Q: The target is a DUF1540 domain-containing protein from Chroococcales, possibly just one domain of it: MANGSKRPSAREDYMDLGFVCQCNAINCTYNHEQQCNAGAIKVTFENGLAECYTYTQKKRKVKQVGIEVGEVSQCDVIDCTYNHGQKCMAETIIVITLDDVARCVTYSL
The binder is a minibinder of 75 residues, and it starts as: QRYVRFTLEGVRIVLQADRAVSARLRKRIGRVLLAHIDRIRRAAKPVEVRFRVGGRRVPFRAWLEGDDLYLREVQ

Predicted complex (target, then binder):
Amino acid sequence: MANGSKRPSAREDYMDLGFVCQCNAINCTYNHEQQCNAGAIKVTFENGLAECYTYTQKKRKVKQVGIEVGEVSQCDVIDCTYNHGQKCMAETIIVITLDDVARCVTYSL
Amino acid sequence: QRYVRFTLEGVRIVLQADRAVSARLRKRIGRVLLAHIDRIRRAAKPVEVRFRVGGRRVPFRAWLEGDDLYLREVQ
Repeated sequence: MANGSKRPSAREDYMDLGFVCQCNAINCTYNHEQQCNAGAIKVTFENGLAECYTYTQKKRKVKQVGIEVGEVSQCDVIDCTYNHGQKCMAETIIVITLDDVARCVTYSL
Repeated sequence: QRYVRFTLEGVRIVLQADRAVSARLRKRIGRVLLAHIDRIRRAAKPVEVRFRVGGRRVPFRAWLEGDDLYLREVQ
């Protein structure tokens, strides 16, 4: 937490949440050409990993006419350098599946 | 006219909007459009995309004319 005397320029940063620029979880219902089209995702902290909670194994893919930007609207990984008030301030994040777990690999200490 | 022209990573973007667009929002628009440029190029019609402007999700349409990316606010 920075000192509290500074006026909140962070409110403008708050309006531009990090978005998923690449996701190799191709079996996720929201994945389209390795991009996330969920509109909003949640990242949770599970077993030391930053997990995409929004990941949903598709039975059928949602047909997308337009582009939905996969913004990180909530991130519970509070020790990540990009986490500010449970929002992601990184410009972009990358999500990779390992062992059927979709993980934010942009997580940084 | 309400056109904003800018360049991001060597790509010219022509934005038509009813409102002022901050430098931060221009950078965001550029990054999103560049991430999806192949999809935009392949589309037979302009592709709808929504950007957050002042707390609201505002619909735009994106297309390519030559090497220029055009983005127009949907009314």
Where do the two meet?

A: On a set of target loops. Part of that surface is greasy, with Phe19, Ile67 and Val69, and part is acidic, with Asp16, Glu33, Glu68, Glu71 and Glu91. The starting binder covers it with helix 1 and strands 3 and 4, largely through arginines and valines. Everything here comes from modelled structures, so each effect on binding is a prediction, not a measurement.

Q: In a hypothetical where this starting design, the first incumbent, acquires lysine in place of Arg39, alanine in place of Arg42 and histidine in place of Arg57, which direction would binding move?

A: Downward, most likely, so the incumbent stays. On helix 1, Arg39 hydrogen-bonds to the target's His32 and to the backbone of Gly66, and lies against His32 and Ile67. Arg42, further along that helix, forms a salt bridge with Glu33. Arg57, on strand 4, pairs with Glu68 and Glu71 and hydrogen-bonds to the backbone of Gly39. The mutant has no reliable modelled placement, so its new contacts can't be read. Alanine certainly has no charge to offer Glu33, which may contribute, but the three mutations can't be separated.

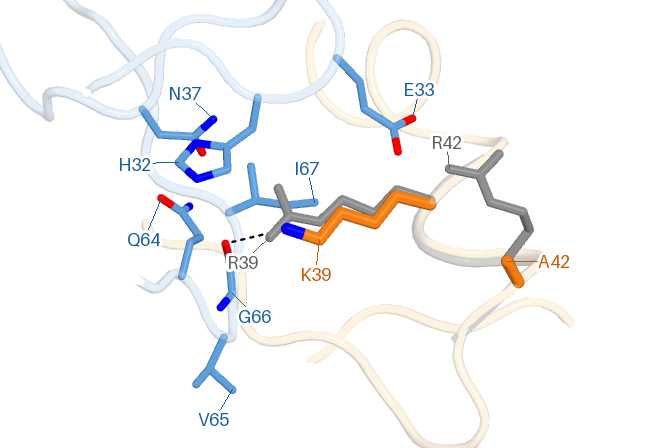
Lysine in place of Arg39 and alanine in place of Arg42, with old side chains in gray, new ones in orange, and target residues including His32, Glu33 and Ile67 in blue. Throughout, dashed lines are the polar contacts of just the one model drawn; the description keeps to bonds found in a majority of the models.

Q: Does asparagine in place of Gly54 disrupt the binder's association with the target?

A: No, association is predicted to be unaffected, and the incumbent stays. Gly54 sits in a loop and has no steady contact with the target. Asparagine only comes marginally near Asp13. A polar side chain that finds no firm partner would be expected to change little.

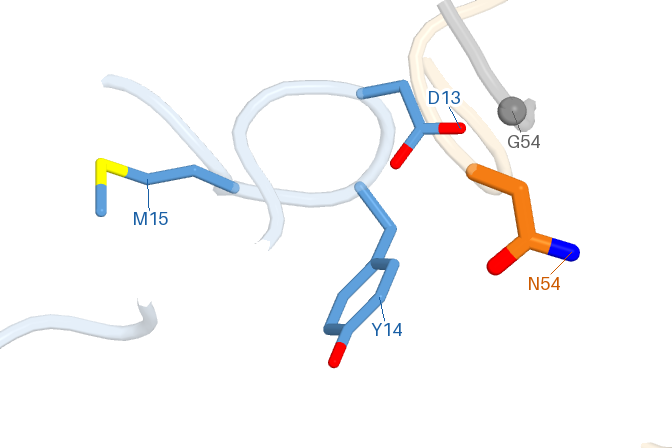
Asparagine in place of Gly54, near target residues Asp13, Tyr14 and Met15.

Q: Does combining histidine in place of Arg42, asparagine in place of Glu48 and isoleucine in place of Arg52 reduce binding to the target?

A: Yes, the prediction is that it reduces it, and the incumbent is kept. Arg42 pairs with Glu33, and Arg52, on strand 3, pairs with Glu71. Glu48, on the same strand, meets Ile67 backbone to backbone. No trustworthy pose emerges for the mutant, so what replaces these contacts is unknown. Isoleucine can't form a salt bridge with Glu71, a plausible part of the loss, though the shares of the three mutations stay unknown.

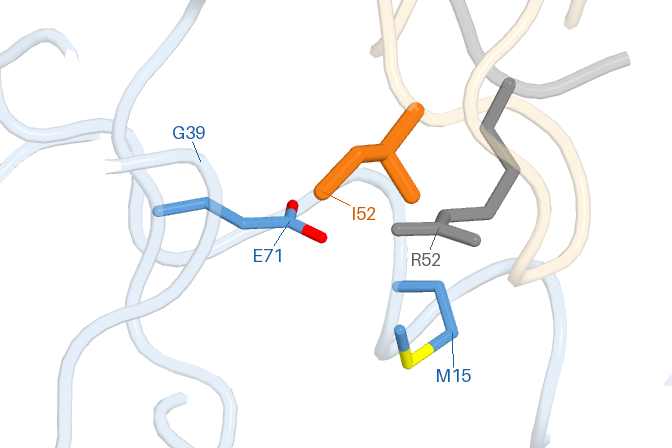
Isoleucine in place of Arg52, with target residues Met15, Gly39 and Glu71.

Q: Thinking about arginine in place of Lys27 for the binder. Worth it?

A: Not for binding; no change is expected, and the incumbent stays. Lys27, on helix 1, forms a salt bridge with the target's Glu91 and lies against it. Arginine keeps the salt bridge but not the packing. Elsewhere, Arg50 gains a backbone pairing with Ile67, Phe51 reaches Val69 and Arg57 touches Gly39. The likely reason for the flat result is that both side chains carry the same positive charge.

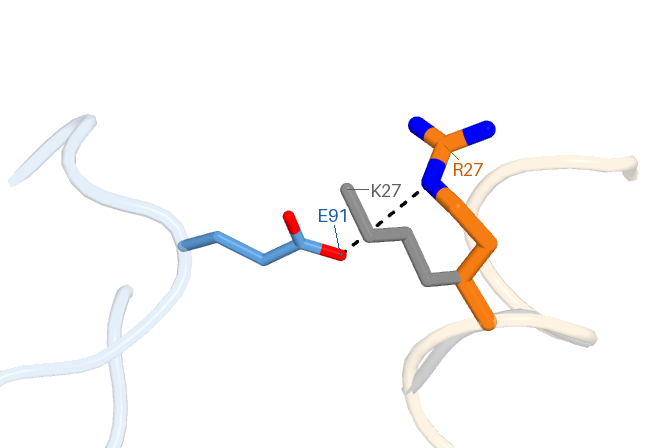
Arginine in place of Lys27 beside target residue Glu91, with the old binder laid onto the new pose.

Q: In a hypothetical where the incumbent acquires proline in place of Val47, which direction would binding move?

A: Probably nowhere; it is predicted to stay flat, and the incumbent stays. Val47, on strand 3, rests against the target's Ile67, and proline does the same. Both side chains are small and nonpolar, which probably explains why the swap costs nothing here.

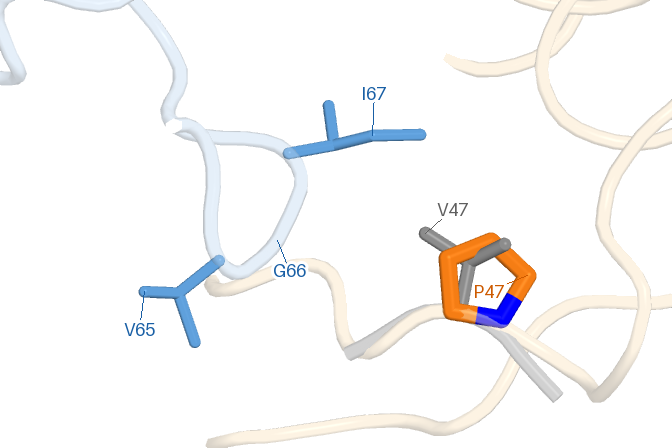
Proline in place of Val47, with target residues Val65, Gly66 and Ile67.

Q: Does the binder's association with the target suffer from phenylalanine in place of Tyr3, valine in place of Arg28 and valine in place of Ala35?

A: No, association is predicted to be promoted. All three mutations are carried forward in a new incumbent. Phe3, on strand 1, has no steady target contact, and neither did Tyr3. On helix 1, Arg28 gives up a salt bridge with Glu71 and a hydrogen bond to the backbone of Leu17, while Val28 lies against Phe19 and Thr92. Position 35 has only marginal contact, first with Gln35 of the target and then with Gln22.

The whole pose shifts. Arg24 now packs against Leu17 and Glu91, and Leu25 against Phe19, while Lys27 and Arg31 lose their salt bridges with Glu91 and Val32 leaves Phe19. A nonpolar side chain suits Phe19, which may help, but the gain belongs to the set of three.

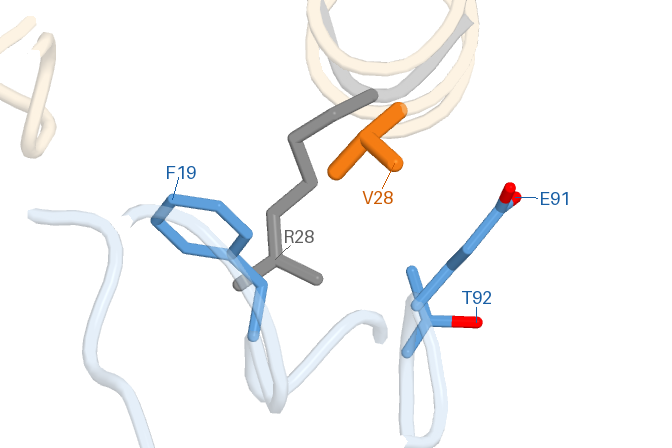
Valine in place of Arg28 near target residues Phe19, Glu91 and Thr92, with the old binder laid onto the new pose.

Q: Does tyrosine in place of Val47 reduce binding to the target?

A: Yes, by a wide margin in the prediction, so the incumbent stays. Tyrosine still packs against Ile67, as valine does, and Lys27 even gains a salt bridge with Glu91. But Arg39 loses its hydrogen bond to the backbone of Gly66. Tyrosine is much bulkier than valine or proline, so crowding is a reasonable guess. The listed contacts alone don't account for so large a drop.

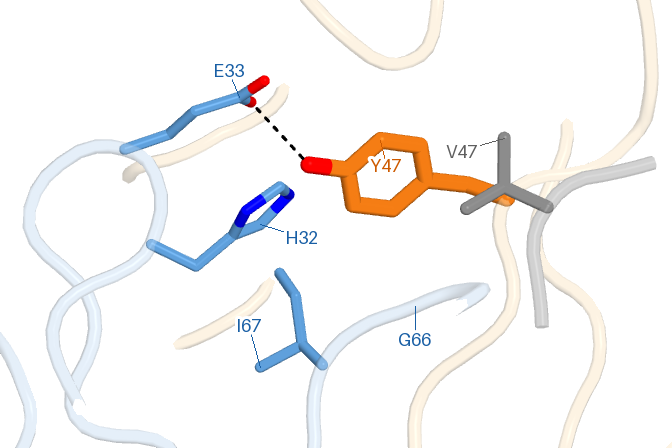
Tyrosine in place of Val47, with target residues His32, Glu33, Gly66 and Ile67.

Q: Lysine in place of Arg57, on its own this time. Worth it?

A: Probably not; binding is predicted to fall, and the incumbent stays. In the current pose, Arg57 forms salt bridges with Glu68 and Glu71, packs against Glu68, and hydrogen-bonds to the backbones of Gly39 and Val69. Lysine keeps both hydrogen bonds and the salt bridge with Glu68, but loses Glu71 and the packing. The pose also shifts: Arg24 and Leu25 lose their packing, while Lys27 regains Glu91 and Arg31 regains Phe19. Arginine's larger charged group probably serves two acidic partners better than lysine's single amine.

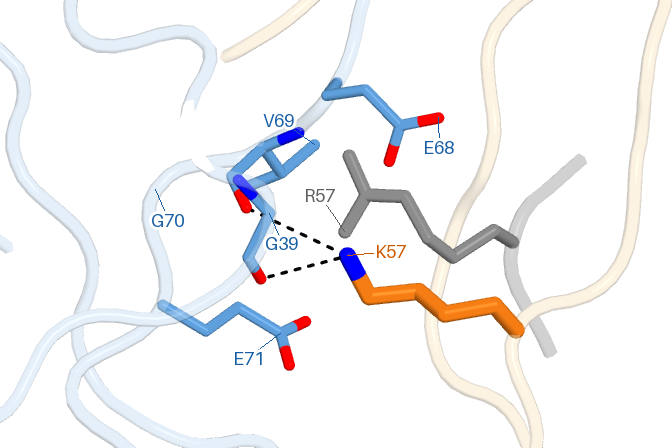
Lysine in place of Arg57, with target residues Gly39, Glu68, Val69, Gly70 and Glu71.

Q: In a hypothetical where the incumbent acquires arginine in place of Val32, serine in place of His36 and threonine in place of Val49, which direction would binding move?

A: Downward, most likely, and far; the incumbent stays. On helix 1, Val32 packs against Val69. Arg32 reaches Phe19 as well and adds a salt bridge with Glu71. His36 packs against Gln35 and Ile67, whereas Ser36 makes only marginal contact with Ile67 and Val69. On strand 3, Val49 trades its packing on Ile67 for a hydrogen bond from Thr49 to that residue's backbone. The pose shifts too, and Arg24 loses its contacts with Asp16, Leu17 and Glu91. Serine is small and polar, a poor cover for a greasy patch, but no single mutation can be blamed.

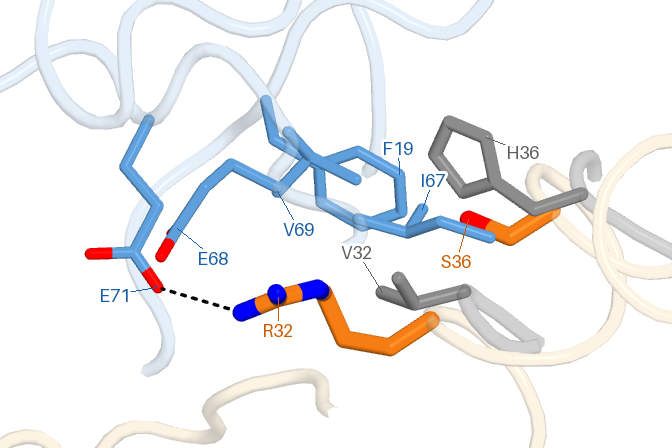
Arginine in place of Val32 and serine in place of His36, near target residues Phe19, Ile67, Val69 and Glu71, with the old binder laid onto the new pose.

Q: Does the trio of tyrosine in place of Arg39, arginine in place of Gly54 and glutamate in place of Arg57 disrupt the binder's association with the target?

A: Yes, association is predicted to be severely disrupted, and the incumbent stays. Arg39 hydrogen-bonds to the backbone of Gly66. Gly54 now makes a hydrogen bond to Asp16 through its own backbone, and Arg57 holds Glu68 and Glu71. The mutant's placement is too uncertain to read. Glutamate would put a negative charge where the target is already negative, so repulsion is a likely contributor, though not an isolated one.

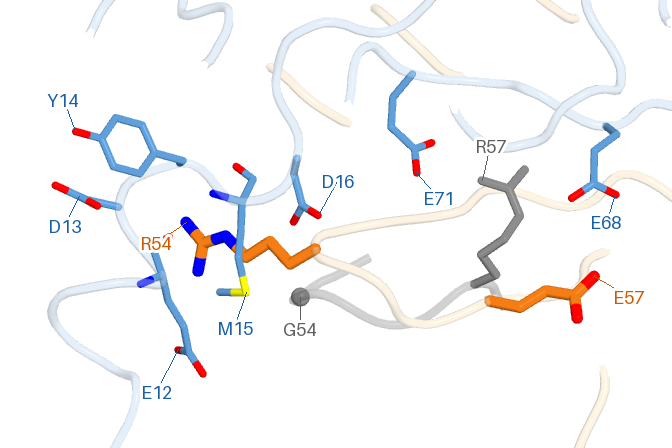
Arginine in place of Gly54 and glutamate in place of Arg57, near target residues Asp16, Glu68 and Glu71, with the mutant laid onto the earlier design's pose.

Q: Does pairing alanine in place of Val28 with leucine in place of Arg39 reduce binding to the target?

A: Yes, it is predicted to reduce it greatly, and the incumbent stays. Val28 packs against Phe19 and Thr92; Ala28 has no steady contact. Arg39 gives up its hydrogen bond to the backbone of Gly66, and Leu39 packs against Ile67 instead. As the pose shifts, Arg24 loses Asp16 and Glu91, and Arg52 loses Phe19. Alanine is probably too small to replace valine's contacts, but the cost can't be divided between the two mutations.

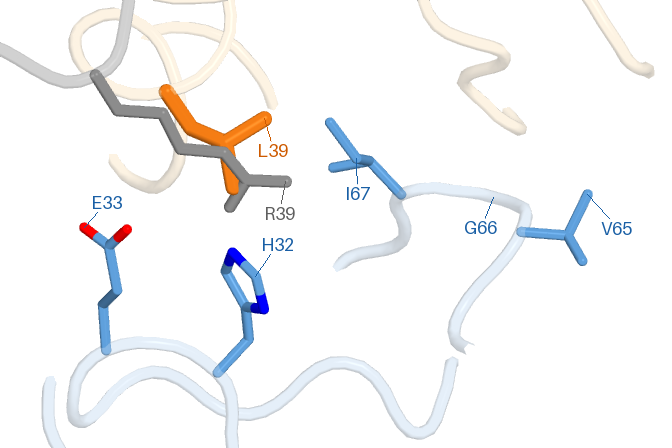
Leucine in place of Arg39, with target residues His32, Glu33, Gly66 and Ile67.

Q: Thinking about isoleucine in place of Val32. Worth it?

A: Probably, yes. A gain in binding is predicted, and Ile32 is carried forward in a new incumbent. Val32 packs against Val69 alone, while Ile32 packs against Phe19, Cys21 and Val69. Arg57 loses its hydrogen bond to the backbone of Gly39 and its packing on Glu68, yet the prediction still improves. The mutation stands alone, so the gain is its own. The likely reason is that isoleucine offers slightly more nonpolar surface to a greasy patch.

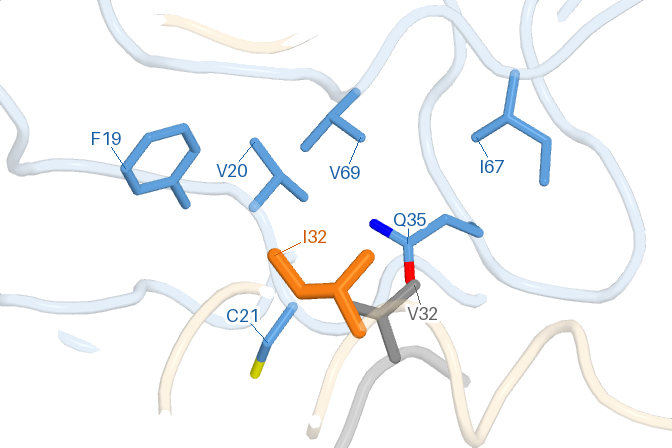
Isoleucine in place of Val32, with target residues Phe19, Cys21, Gln35, Ile67 and Val69.

Q: In a hypothetical where the incumbent acquires glycine in place of Ala20, which direction would binding move?

A: Downward, most likely, so the incumbent stays. Position 20 lies in a loop and has no steady target contact with either residue. Elsewhere, Gly55 loses its backbone hydrogen bond to Asp16, while Arg39 gains packing on Ile67 and Arg57 on Glu68. These contacts don't explain the drop. Glycine is more flexible than alanine, so a looser loop is possible, but that is only a guess.

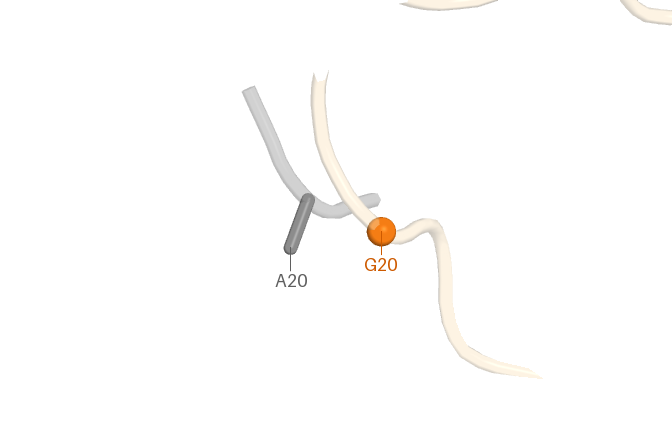
Glycine in place of Ala20, with no target residue close enough to be drawn.

Q: Does the pair of arginine in place of Val28 and methionine in place of Phe51 disrupt the binder's association with the target?

A: No, association is predicted to be unaffected, and the incumbent stays. Val28 packs against Phe19, Glu91 and Thr92. Arg28 instead pairs with Asp16 and Glu71 and hydrogen-bonds to the backbone of Leu17. On strand 3, Met51 packs against Val69, just as Phe51 does. Nearby, Arg24 and Lys27 gain salt bridges with Asp16 and Glu91, while other contacts of Arg24 and Leu25 disappear. The new charge pairing may offset the lost greasy contact, leaving the pair about even.

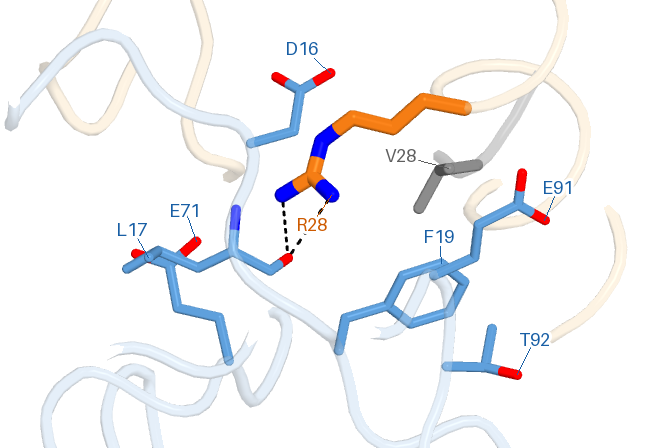
Arginine in place of Val28, with target residues Asp16, Leu17, Phe19, Glu71 and Glu91.

Q: Does asparagine in place of Arg39 together with tyrosine in place of Arg57 reduce binding to the target?

A: Yes, by a large predicted margin, and the incumbent stays. Arg39 hydrogen-bonds to the backbone of Gly66. Arg57 pairs with Glu68 and Glu71, touches Gly39 and hydrogen-bonds to the backbone of Val69. The mutant can't be placed with confidence. Neither replacement carries a positive charge, a probable weakness beside so many acidic residues, but the two mutations remain entangled.

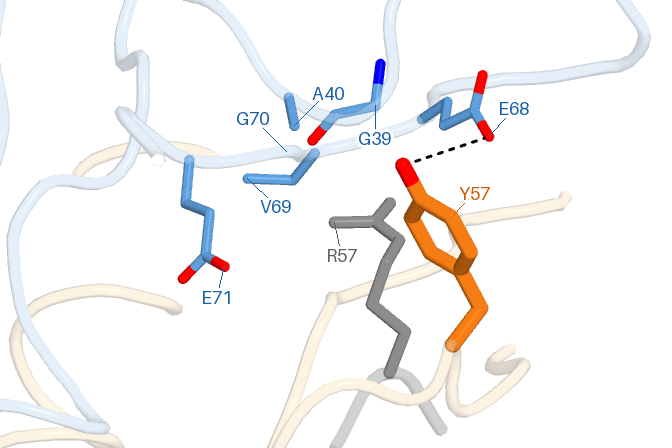
Tyrosine in place of Arg57, with target residues Gly39, Glu68, Val69 and Glu71.

Q: Thinking about tyrosine in place of His36 plus leucine in place of Glu48. Worth it?

A: Probably, yes. A gain in binding is predicted, and both mutations are carried forward in a new incumbent. His36 packs against Gln35 and Ile67. Tyr36 keeps those, adds Phe19 and Val69, and hydrogen-bonds to the backbone of Cys36. Leu48 keeps the backbone pairing with Ile67 that Glu48 had. Lys27 also gains its salt bridge with Glu91, Val35 packs against Phe19 and Arg39 against Ile67, while Arg24 and Leu25 lose contacts. Tyrosine's large aromatic ring suits this greasy patch and probably helps, but leucine's share is unresolved.

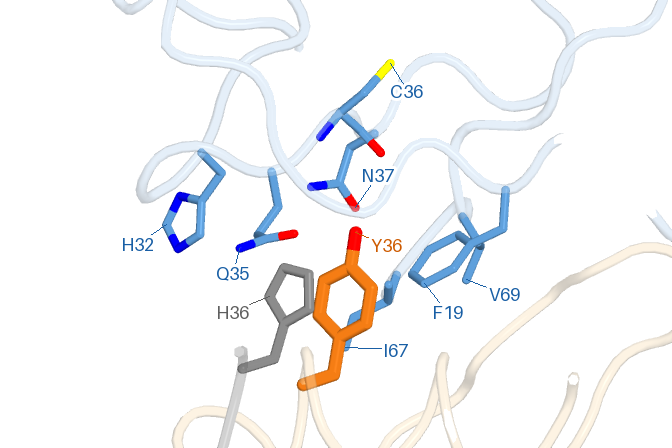
Tyrosine in place of His36, with target residues Phe19, Gln35, Cys36, Ile67 and Val69.

Q: In a hypothetical where the incumbent acquires arginine in place of Val28, proline in place of Arg52 and asparagine in place of Gly54, which direction would binding move?

A: Downward, most likely, so the incumbent stays. Arg28 again pairs with Asp16 and Glu71, where Val28 has only marginal contact with Asp16. Arg52 has much more to lose: a salt bridge with Glu71, and side-chain hydrogen bonds to the backbones of Met15, Leu17 and Val72. Pro52 merely packs against Val69 and Glu71. Asn54 packs against Tyr14 but loses Gly54's backbone hydrogen bond to Asp16. Tyr36 also leaves Phe19, and Phe51 leaves Val69. Proline's lack of charge is a likely part of the loss, though the three mutations come together.

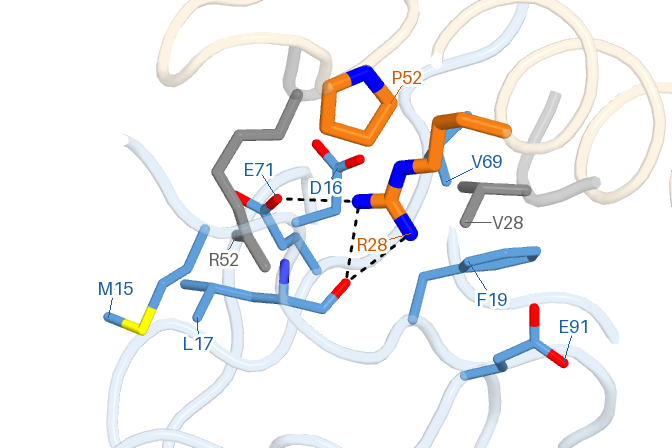
Proline in place of Arg52 and arginine in place of Val28, with target residues Met15, Asp16, Leu17, Val69 and Glu71.

Q: Which design comes out on top?

A: The incumbent with Tyr36 and Leu48 is the overall best, and it is predicted to bind far better than the start: QRFVRFTLEGVRIVLQADRAVSARLRKVIGRILLVYIDRIRRAAKPVLVRFRVGGRRVPFRAWLEGDDLYLREVQ
It differs from the starting design by Phe3, Val28, Ile32, Val35, Tyr36 and Leu48.

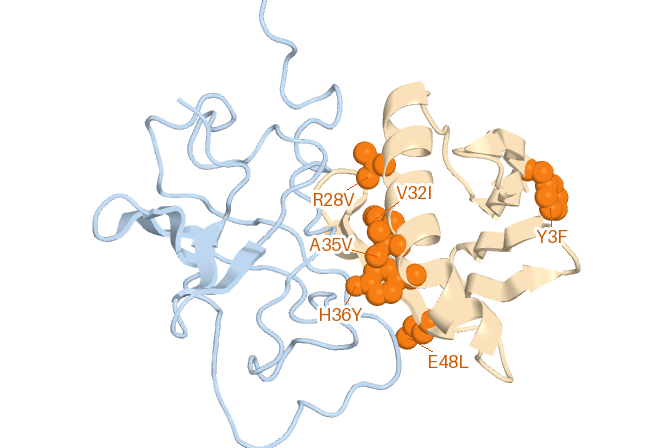
The whole final complex, with the target in pale blue, the binder in pale orange, and the side chains that differ from the start as orange spheres.

Q: So what does this target want from a binder?

A: The predictions favor a greasy helix face framed by arginines. At position 32, isoleucine is the clearest lesson, since it improves on valine by itself while covering Phe19 and Val69. Position 36 seems to want a large aromatic such as tyrosine, although its gain arrives with Leu48. Position 47 wants something small and nonpolar: valine and proline look equal, and tyrosine is strongly disfavored.

Opposite Glu68 and Glu71, position 57 wants arginine. Even lysine is predicted to be weaker, and histidine, glutamate and tyrosine all appear in losing combinations. Arg39, Arg42 and Arg52 also look worth keeping, with less certainty, because they were only ever changed alongside other residues. Position 27 needs a positive charge facing Glu91, and lysine or arginine will do.

Position 28 is more forgiving: valine belongs to a winning set, yet arginine paired with Met51 comes out even. At position 54, asparagine alone is neutral in the starting design, but glycine later supplies a backbone hydrogen bond to Asp16, so keeping it is the cautious choice. Ala20 is best left alone, even though it touches nothing. Above all, avoid removing positive charge beside the acidic residues, and avoid bulk at position 47.